Target, an ArsR family transcriptional regulator from an unclassified Methylobacterium: MHKLAPSSLSRLRTLAATGPRFYQISVYMRRLETLGLVVGTGRARPAEDSAEYEITASGRQELIERYGAS

Starting binder, an antibody Fv: VH: EVQLLESGGGLVQPGGSLRLSCAASGFTFDEYVMNWVRQAPGKGLEWVSSITWDGSYTYYADSLKGRFTISRDNSKNTLYLQMNSLRAEDTAVYYCARYQRGASLIWGQGTLVTVSS VL: QSVLTQPPSASGTPGQRVTISCTGTSSFNIGKVLVSWYQQLPGTAPKLLIYGDNKRPSGVPNRFSGSKSGTSASLAISGLRSEDFADYYCGTVDISRKSYVFGGGTRLEIK

Backbone model:
Amino acid sequence: MHKLAPSSLSRLRTLAATGPRFYQISVYMRRLETLGLVVGTGRARPAEDSAEYEITASGRQELIERYGAS
Amino acid sequence: EVQLLESGGGLVQPGGSLRLSCAASGFTFDEYVMNWVRQAPGKGLEWVSSITWDGSYTYYADSLKGRFTISRDNSKNTLYLQMNSLRAEDTAVYYCARYQRGASLIWGQGTLVTVSS
Amino acid sequence: QSVLTQPPSASGTPGQRVTISCTGTSSFNIGKVLVSWYQQLPGTAPKLLIYGDNKRPSGVPNRFSGSKSGTSASLAISGLRSEDFADYYCGTVDISRKSYVFGGGTRLEIK
């Protein structure tokens, strides 16, 4: 279990609940990506400075270790 | 509804050049990473190249470095592959593919490139 | 050689269940990526069968299912039918090489 900022955890939980979602490109999303907890879907909206992300199996496991299976 | 229509394949001699096109429709082309994938007769799938939605980054399989160039024209919803210094081992069906969620590809029908003297 | 390894062939009889594996090499962490599966019928373009490890696109029967454990992904086909004779490929992003990669493919025969 890795140390994550509360806003990174919030985004990860939202992705687990909703599926793929656009976020503005940020250090929080890059951190999750670097850890392998999310990946980009290959879709972006440059005019909004945003990209679409989705949760990986590792990301779901991180939430299970922190909050239990839901 | 998503359509990817490849064209430009044909017979070419070794050392020759060929440009493939892929006409895209049914989606917002300038929002997606696009790919070329090829398949030699009787062989498996081989990724060739990718290009980001705005064309700012391009990536290539190591074996093809320097001979092929991927590009796109977002005003025409078209993806291109310029193939130079062609060799017999480049003989394959070439597929246009849109990368999307779930690490997945949506495929065109393919265009055959035959490199033979 | 791909960072994804599949058996070159698999077989089963009508009505049976078969699984096809897709295993990352020791340097490739399949748990940090999402895996897709493609069916290629003879003479046709590949068709998306499974995305995001275990999701089916519209029109794919539920007898096709995907799963993934830490080092390996699997495609399961239950209730085998003669029309399932095809080549099956796994695919994913290789983030370190900034590329897309496929397994070598598995020829499924229905006996």

The site centres on the target's V38–G40 strand and the T41–A44 loop after it, flanked by P46, E54 and the helix bearing A57 and S58. HC and LC mark the binder's heavy and light chains, each numbered sequentially, and unprefixed residues belong to the target. All structures and outcomes here are computed, not measured in an assay. Each trial alters the reference, the best design so far.

## Trial 1: HC A103

Q: HC A103, in CDR-H3, only grazes E54. What does HC A103->L do?

A: Predicted binding is much weaker. No reliable pose emerges, perhaps because leucine lacks room in these surroundings.

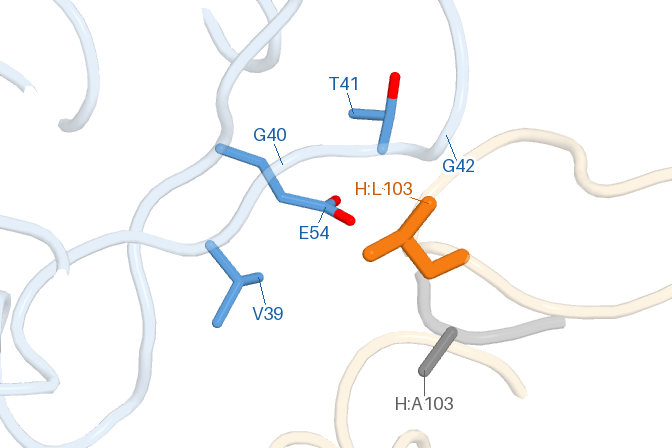
HC A103->L overlaid on the reference pose near V39 and E54, with the old side chain gray, the new one orange and target residues blue. In every panel, a dashed line is a polar contact in that particular model; the discussion ignores those that don't recur across predictions.

## Trial 2: LC K98

Q: LC K98, in CDR-L3, has no lasting target contact. Does LC K98->R matter?

A: Predicted binding is essentially unchanged, so the reference stays. Arginine also makes no steady contact. Elsewhere, LC K32 gains a hydrogen bond to the L35 backbone, and HC E31 loses its salt bridge to R45.

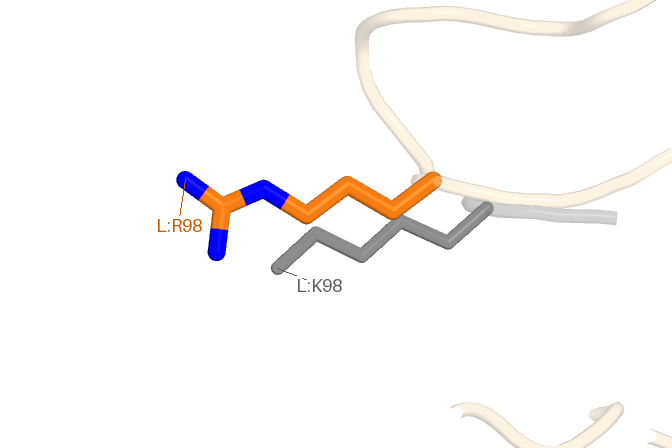
LC K98->R, with no target residue close enough to draw.

## Trial 3: HC E31 and HC W53

Q: HC E31 (CDR-H1) forms salt bridges with R43 and R45 and a backbone hydrogen bond with A44. HC W53 (CDR-H2) lies against G42, R43, A44 and P46. How do HC E31->L and HC W53->V fare?

A: The pair comes out far behind in the prediction, without a dependable pose. Valine probably cannot cover the loop as tryptophan does, though either replacement could contribute.

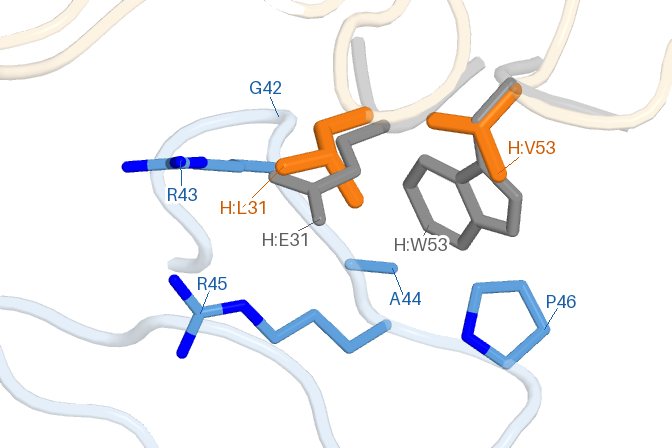
HC E31->L and HC W53->V overlaid on the reference pose beside G42–P46.

## Trial 4: HC A103 and LC D53

Q: HC A103 brushes E54, and LC D53 (CDR-L2) brushes A57. What follows from HC A103->I with LC D53->S?

A: They are predicted to impair binding severely. The pose is uncertain. Crowding at HC 103 would fit trial 1, but the serine's share is unknown.

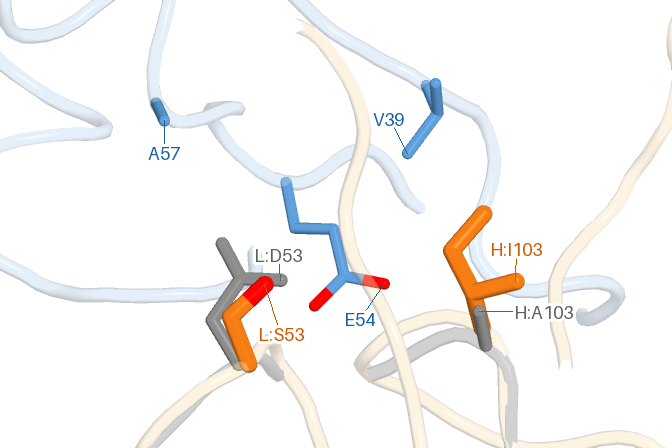
HC A103->I and LC D53->S overlaid on the reference pose near V39, E54 and A57.

## Trial 5: HC G102

Q: The backbone of HC G102, in CDR-H3, hydrogen-bonds to E54. What about HC G102->D?

A: Predicted binding is far weaker, with no trustworthy pose. Aspartate would put negative charge beside E54, and the loop may need glycine's flexibility.

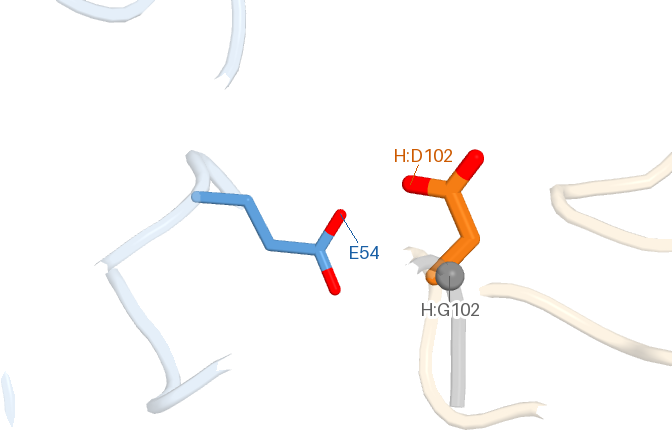
HC G102->D beside E54.

## Trial 6: HC Y32 and LC L34

Q: HC Y32 (CDR-H1) rests on R43 and hydrogen-bonds to it, while LC L34 (CDR-L1) sits against V39 and E54. What do HC Y32->W and LC L34->G bring?

A: Predicted binding is stronger, and this becomes the reference. Tryptophan lies on R43 without the hydrogen bond, and glycine makes no steady contact. LC K32 gains a backbone bond with A57. HC E31 trades its R45 salt bridge for packing on A44, and HC W53 leaves G42 and P46. The broader ring may suit arginine's flat end, but neither replacement can be credited alone.

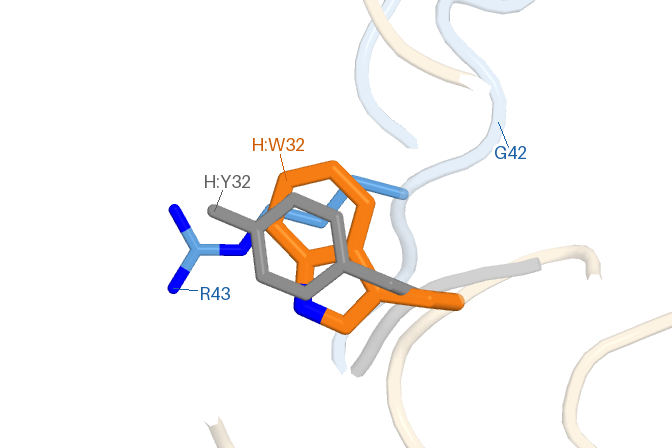
HC Y32->W beside G42 and R43.

## Trial 7: LC G31

Q: LC G31, in CDR-L1, now just skims A57. How does LC G31->R do?

A: It comes out behind in the prediction. Arginine only brushes A57 and Q61, and LC K32 loses its backbone bond with A57. A side chain here may shift the loop.

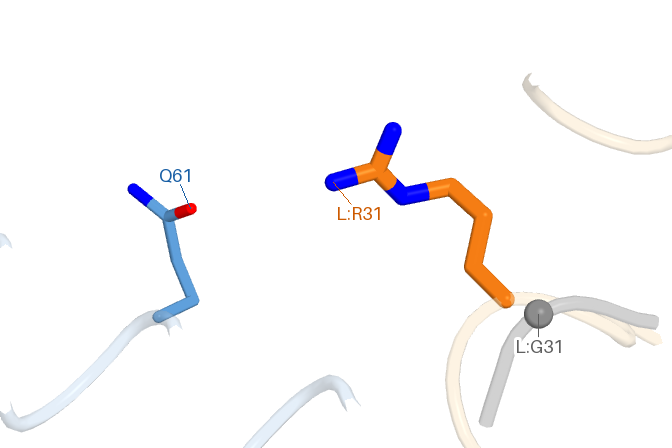
LC G31->R near Q61.

## Trial 8: HC W32

Q: HC W32 leans on R43. What happens with HC W32->Q?

A: The replacement is predicted to impair binding greatly. Glutamine scarcely reaches G42 and R43, suggesting that this spot needs a broad surface more than a polar group.

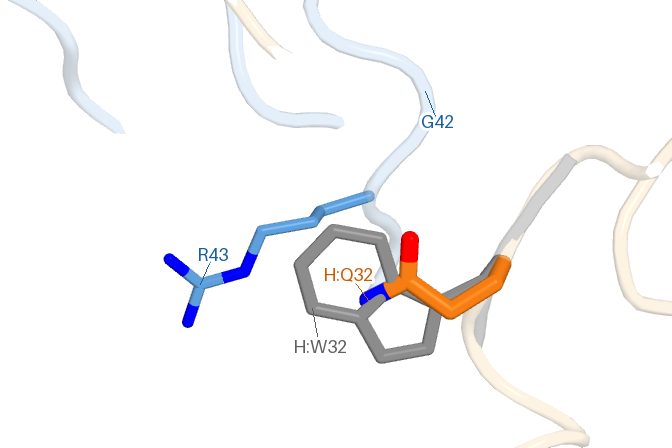
HC W32->Q beside G42 and R43.

## Trial 9: HC E31

Q: HC E31 has a salt bridge with R43, and both packs against A44 and bonds to it backbone to backbone. What does HC E31->V change?

A: It is predicted to improve binding and joins the reference. Valine gives up the salt bridge, keeps the backbone bond and meets P46. HC W32 adds contact with G42, while HC W53 exchanges R43 for P46. Nonpolar packing against proline seems worth more here than an ion pair that water can compete for.

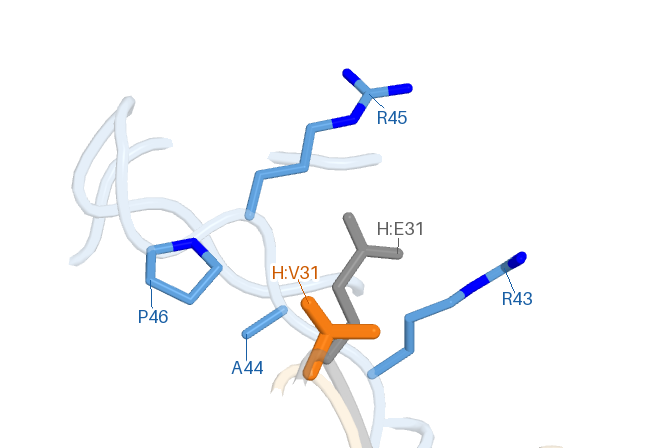
HC E31->V beside R43, A44, R45 and P46.

## Trial 10: HC V31 and LC K32

Q: HC V31 bonds to the A44 backbone and touches P46. LC K32 (CDR-L1) bonds to the A57 backbone and rests on S58. How do HC V31->E and LC K32->Y compare?

A: Predicted binding is weaker. Glutamate regains the R43 salt bridge but loses P46, and HC W32 slips off G42. Tyrosine keeps the A57 bond without the S58 packing. Undoing trial 9 could explain this, leaving tyrosine's role unclear.

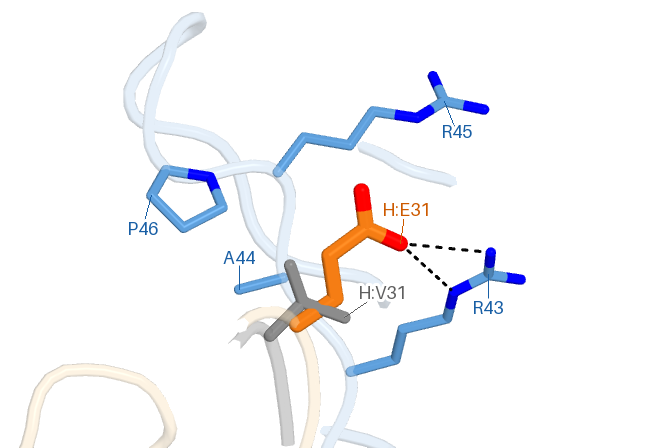
HC V31->E beside R43, A44, R45 and P46.

## Trial 11: HC V33 and HC R101

Q: HC V33 (CDR-H1) and HC R101 (CDR-H3) pack against G42 and T41 respectively, bonding to them backbone to backbone, and HC R101 also touches P20. What comes of HC V33->P with HC R101->Q?

A: The prediction puts them far behind. No reliable pose is found. Proline lacks a backbone NH and may break the pairing with G42, though glutamine could share the blame.

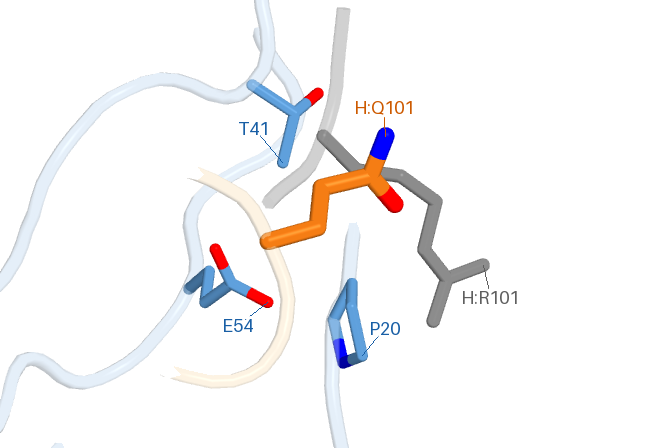
HC R101->Q near P20, T41 and E54.

## Trial 12: HC R101 and LC K32

Q: HC R101 contacts P20 and T41, and LC K32 contacts A57 and S58. What is the effect of HC R101->E with LC K32->Y?

A: Predicted binding is much weaker. Tyrosine retains lysine's contacts. Glutamate holds T41 but loses P20 and brings negative charge close to E54. That repulsion is the likely cause, although the pairing prevents certainty.

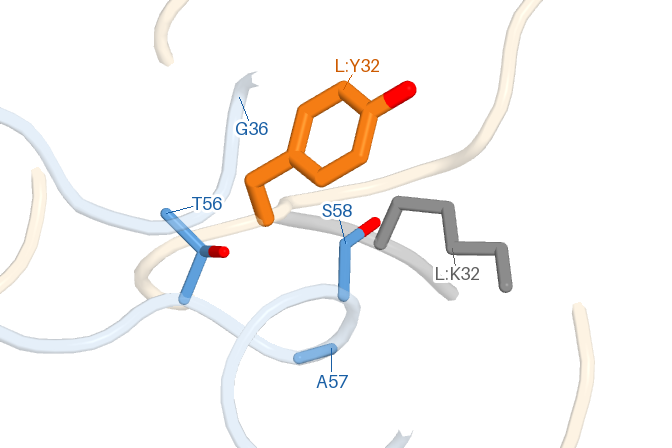
LC K32->Y near G36, T56, A57 and S58.

## Trial 13: HC Q100 and LC I95

Q: HC Q100 (CDR-H3) grazes T41, and LC I95 (CDR-L3) lightly touches E33, G36, V39 and T56. What do HC Q100->L and LC I95->M do?

A: Together they are predicted to impair binding. Leucine still only grazes T41, while methionine settles against G36 and V39. These contacts do not explain the loss.

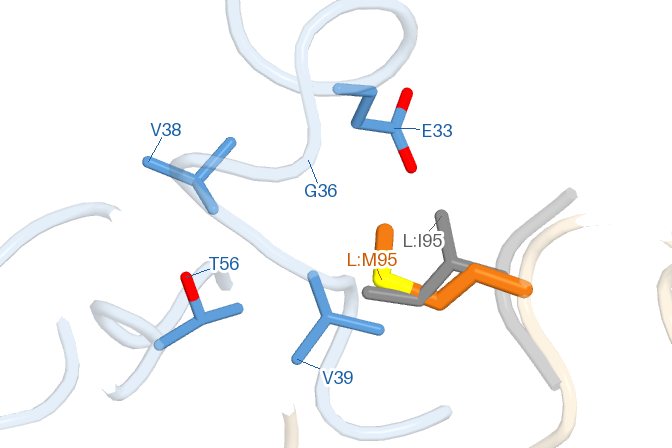
LC I95->M near E33, G36, V38, V39 and T56.

## Trial 14: HC R101

Q: HC R101 lies against P20 and T41 and bonds to the T41 backbone. How does HC R101->P fare?

A: This variant comes out behind in the prediction. Proline still touches T41, but P20 and the backbone bond are lost. Its missing NH probably matters, as may the lost positive charge near E54.

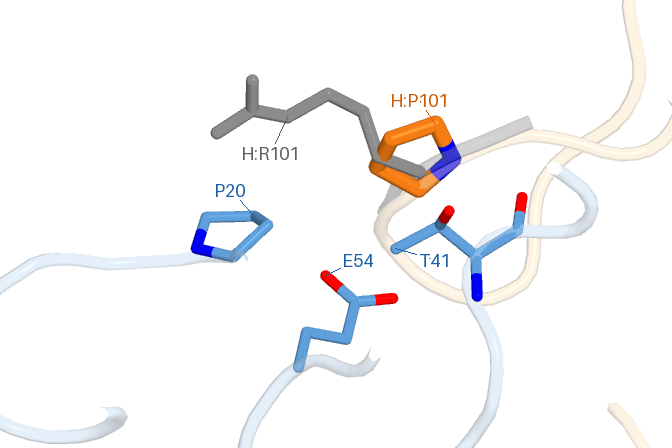
HC R101->P near P20, T41 and E54.

## Trial 15: HC A103

Q: HC A103 still makes only glancing contact with E54. What does HC A103->L do in the present reference?

A: Predicted binding is stronger, and the leucine is carried forward. It packs against V39, HC Y99 gains a hydrogen bond to the G40 backbone, and LC K32 bonds to the S58 backbone. Why the reversal from trial 1? LC L34 then occupied V39, so its change to glycine plausibly made room, although HC 31 and HC 32 have changed too.

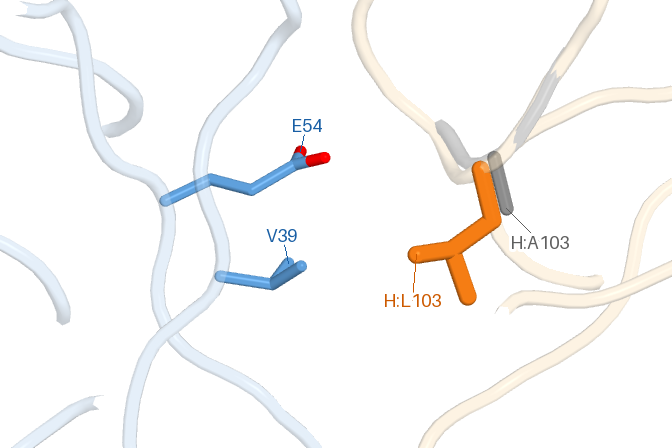
HC A103->L beside V39 and E54.

## Trial 16: LC K32

Q: LC K32 bonds backbone to backbone with S58. Does LC K32->R make a difference?

A: The prediction is about level, and lysine stays. Arginine bonds with both A57 and S58, but through the backbone, which may be why the side chain matters little here.

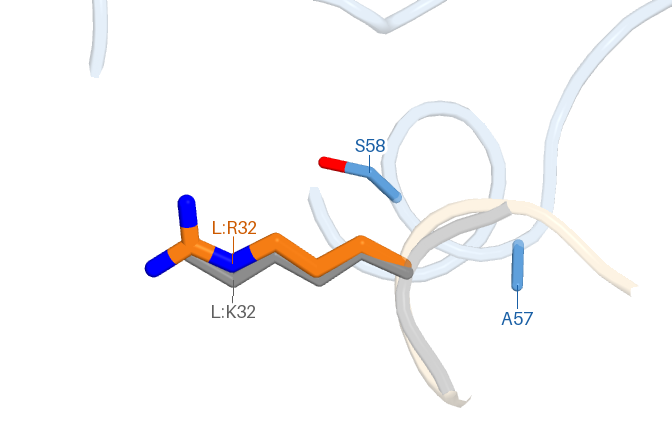
LC K32->R beside A57 and S58.

## Trial 17: HC W32

Q: HC W32 covers G42 and R43. What happens with HC W32->Y?

A: Predicted binding is far weaker, and no dependable pose remains. Tyrosine held R43 in the starting design, so the remodelled interface seems to have come to rely on the larger ring.

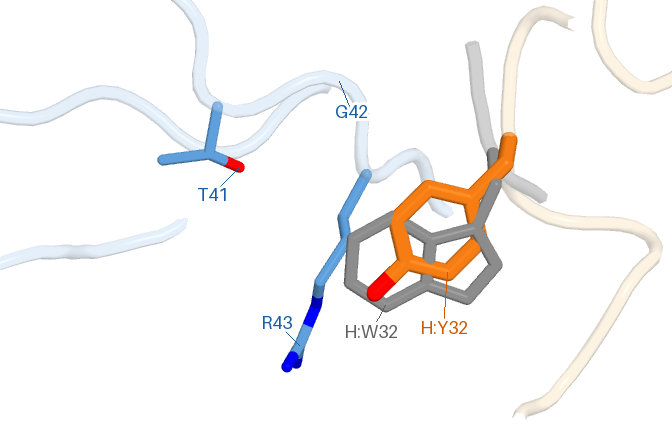
HC W32->Y near T41, G42 and R43.

## Trial 18: HC W53 and HC G102

Q: HC W53 sits against I25, A44 and P46, and the HC G102 backbone bonds to E54. How do HC W53->I and HC G102->H turn out?

A: They land far behind in the prediction, with the pose uncertain. Isoleucine may cover too little and histidine may crowd the loop, but their effects cannot be separated.

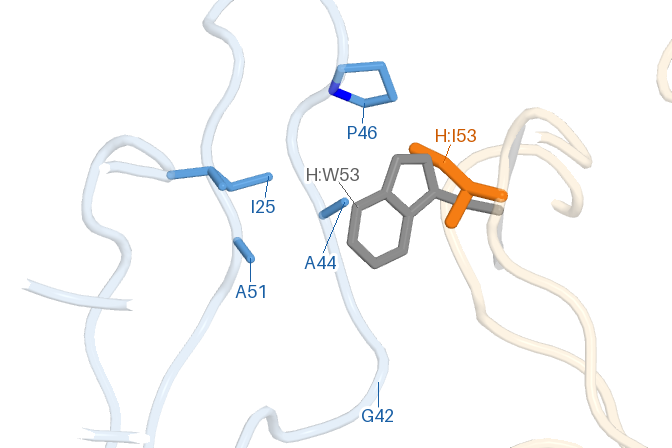
HC W53->I overlaid on the reference pose near I25, G42, A44, P46 and A51.

## What the target wants

The best design comes from trial 15 and carries HC E31->V, HC Y32->W, HC A103->L and LC L34->G. Its modelled interface is confident, and its predicted binding is much stronger than the starting design's.

Final binder: VH: EVQLLESGGGLVQPGGSLRLSCAASGFTFDVWVMNWVRQAPGKGLEWVSSITWDGSYTYYADSLKGRFTISRDNSKNTLYLQMNSLRAEDTAVYYCARYQRGLSLIWGQGTLVTVSS VL: QSVLTQPPSASGTPGQRVTISCTGTSSFNIGKVGVSWYQQLPGTAPKLLIYGDNKRPSGVPNRFSGSKSGTSASLAISGLRSEDFADYYCGTVDISRKSYVFGGGTRLEIK

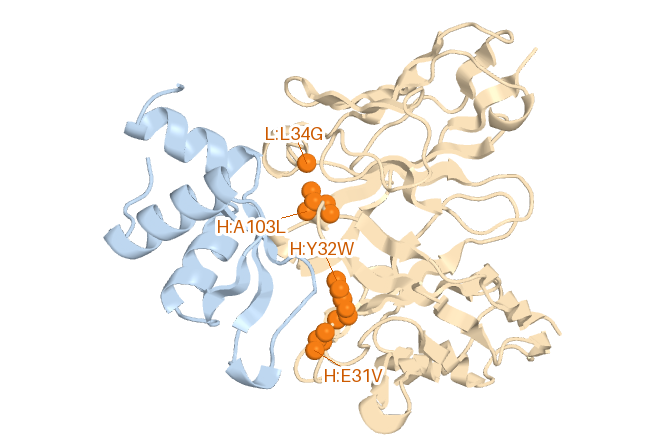
The final complex, with the target pale blue, the binder pale orange and changed side chains as orange spheres.

The predictions favor backbone pairing along the target's loop: HC R101 with T41, HC V33 with G42, and HC V31 with A44. HC Y99 adds a bond to G40, and LC K32 holds S58 at the edge, where arginine serves about equally well.

Around that pairing, they favor nonpolar cover: valine at HC 31 against P46, tryptophan at HC 32 over G42 and R43, and leucine at HC 103 on V39, apparently provided that LC 34 is small. Tryptophan at HC 53 looks worth keeping, though it is only ever replaced alongside another residue.

Near E54, they favor glycine at HC 102 and arginine at HC 101. They disfavor acidic side chains at either position, proline in the paired backbone, smaller side chains at HC 32, and arginine in place of LC G31.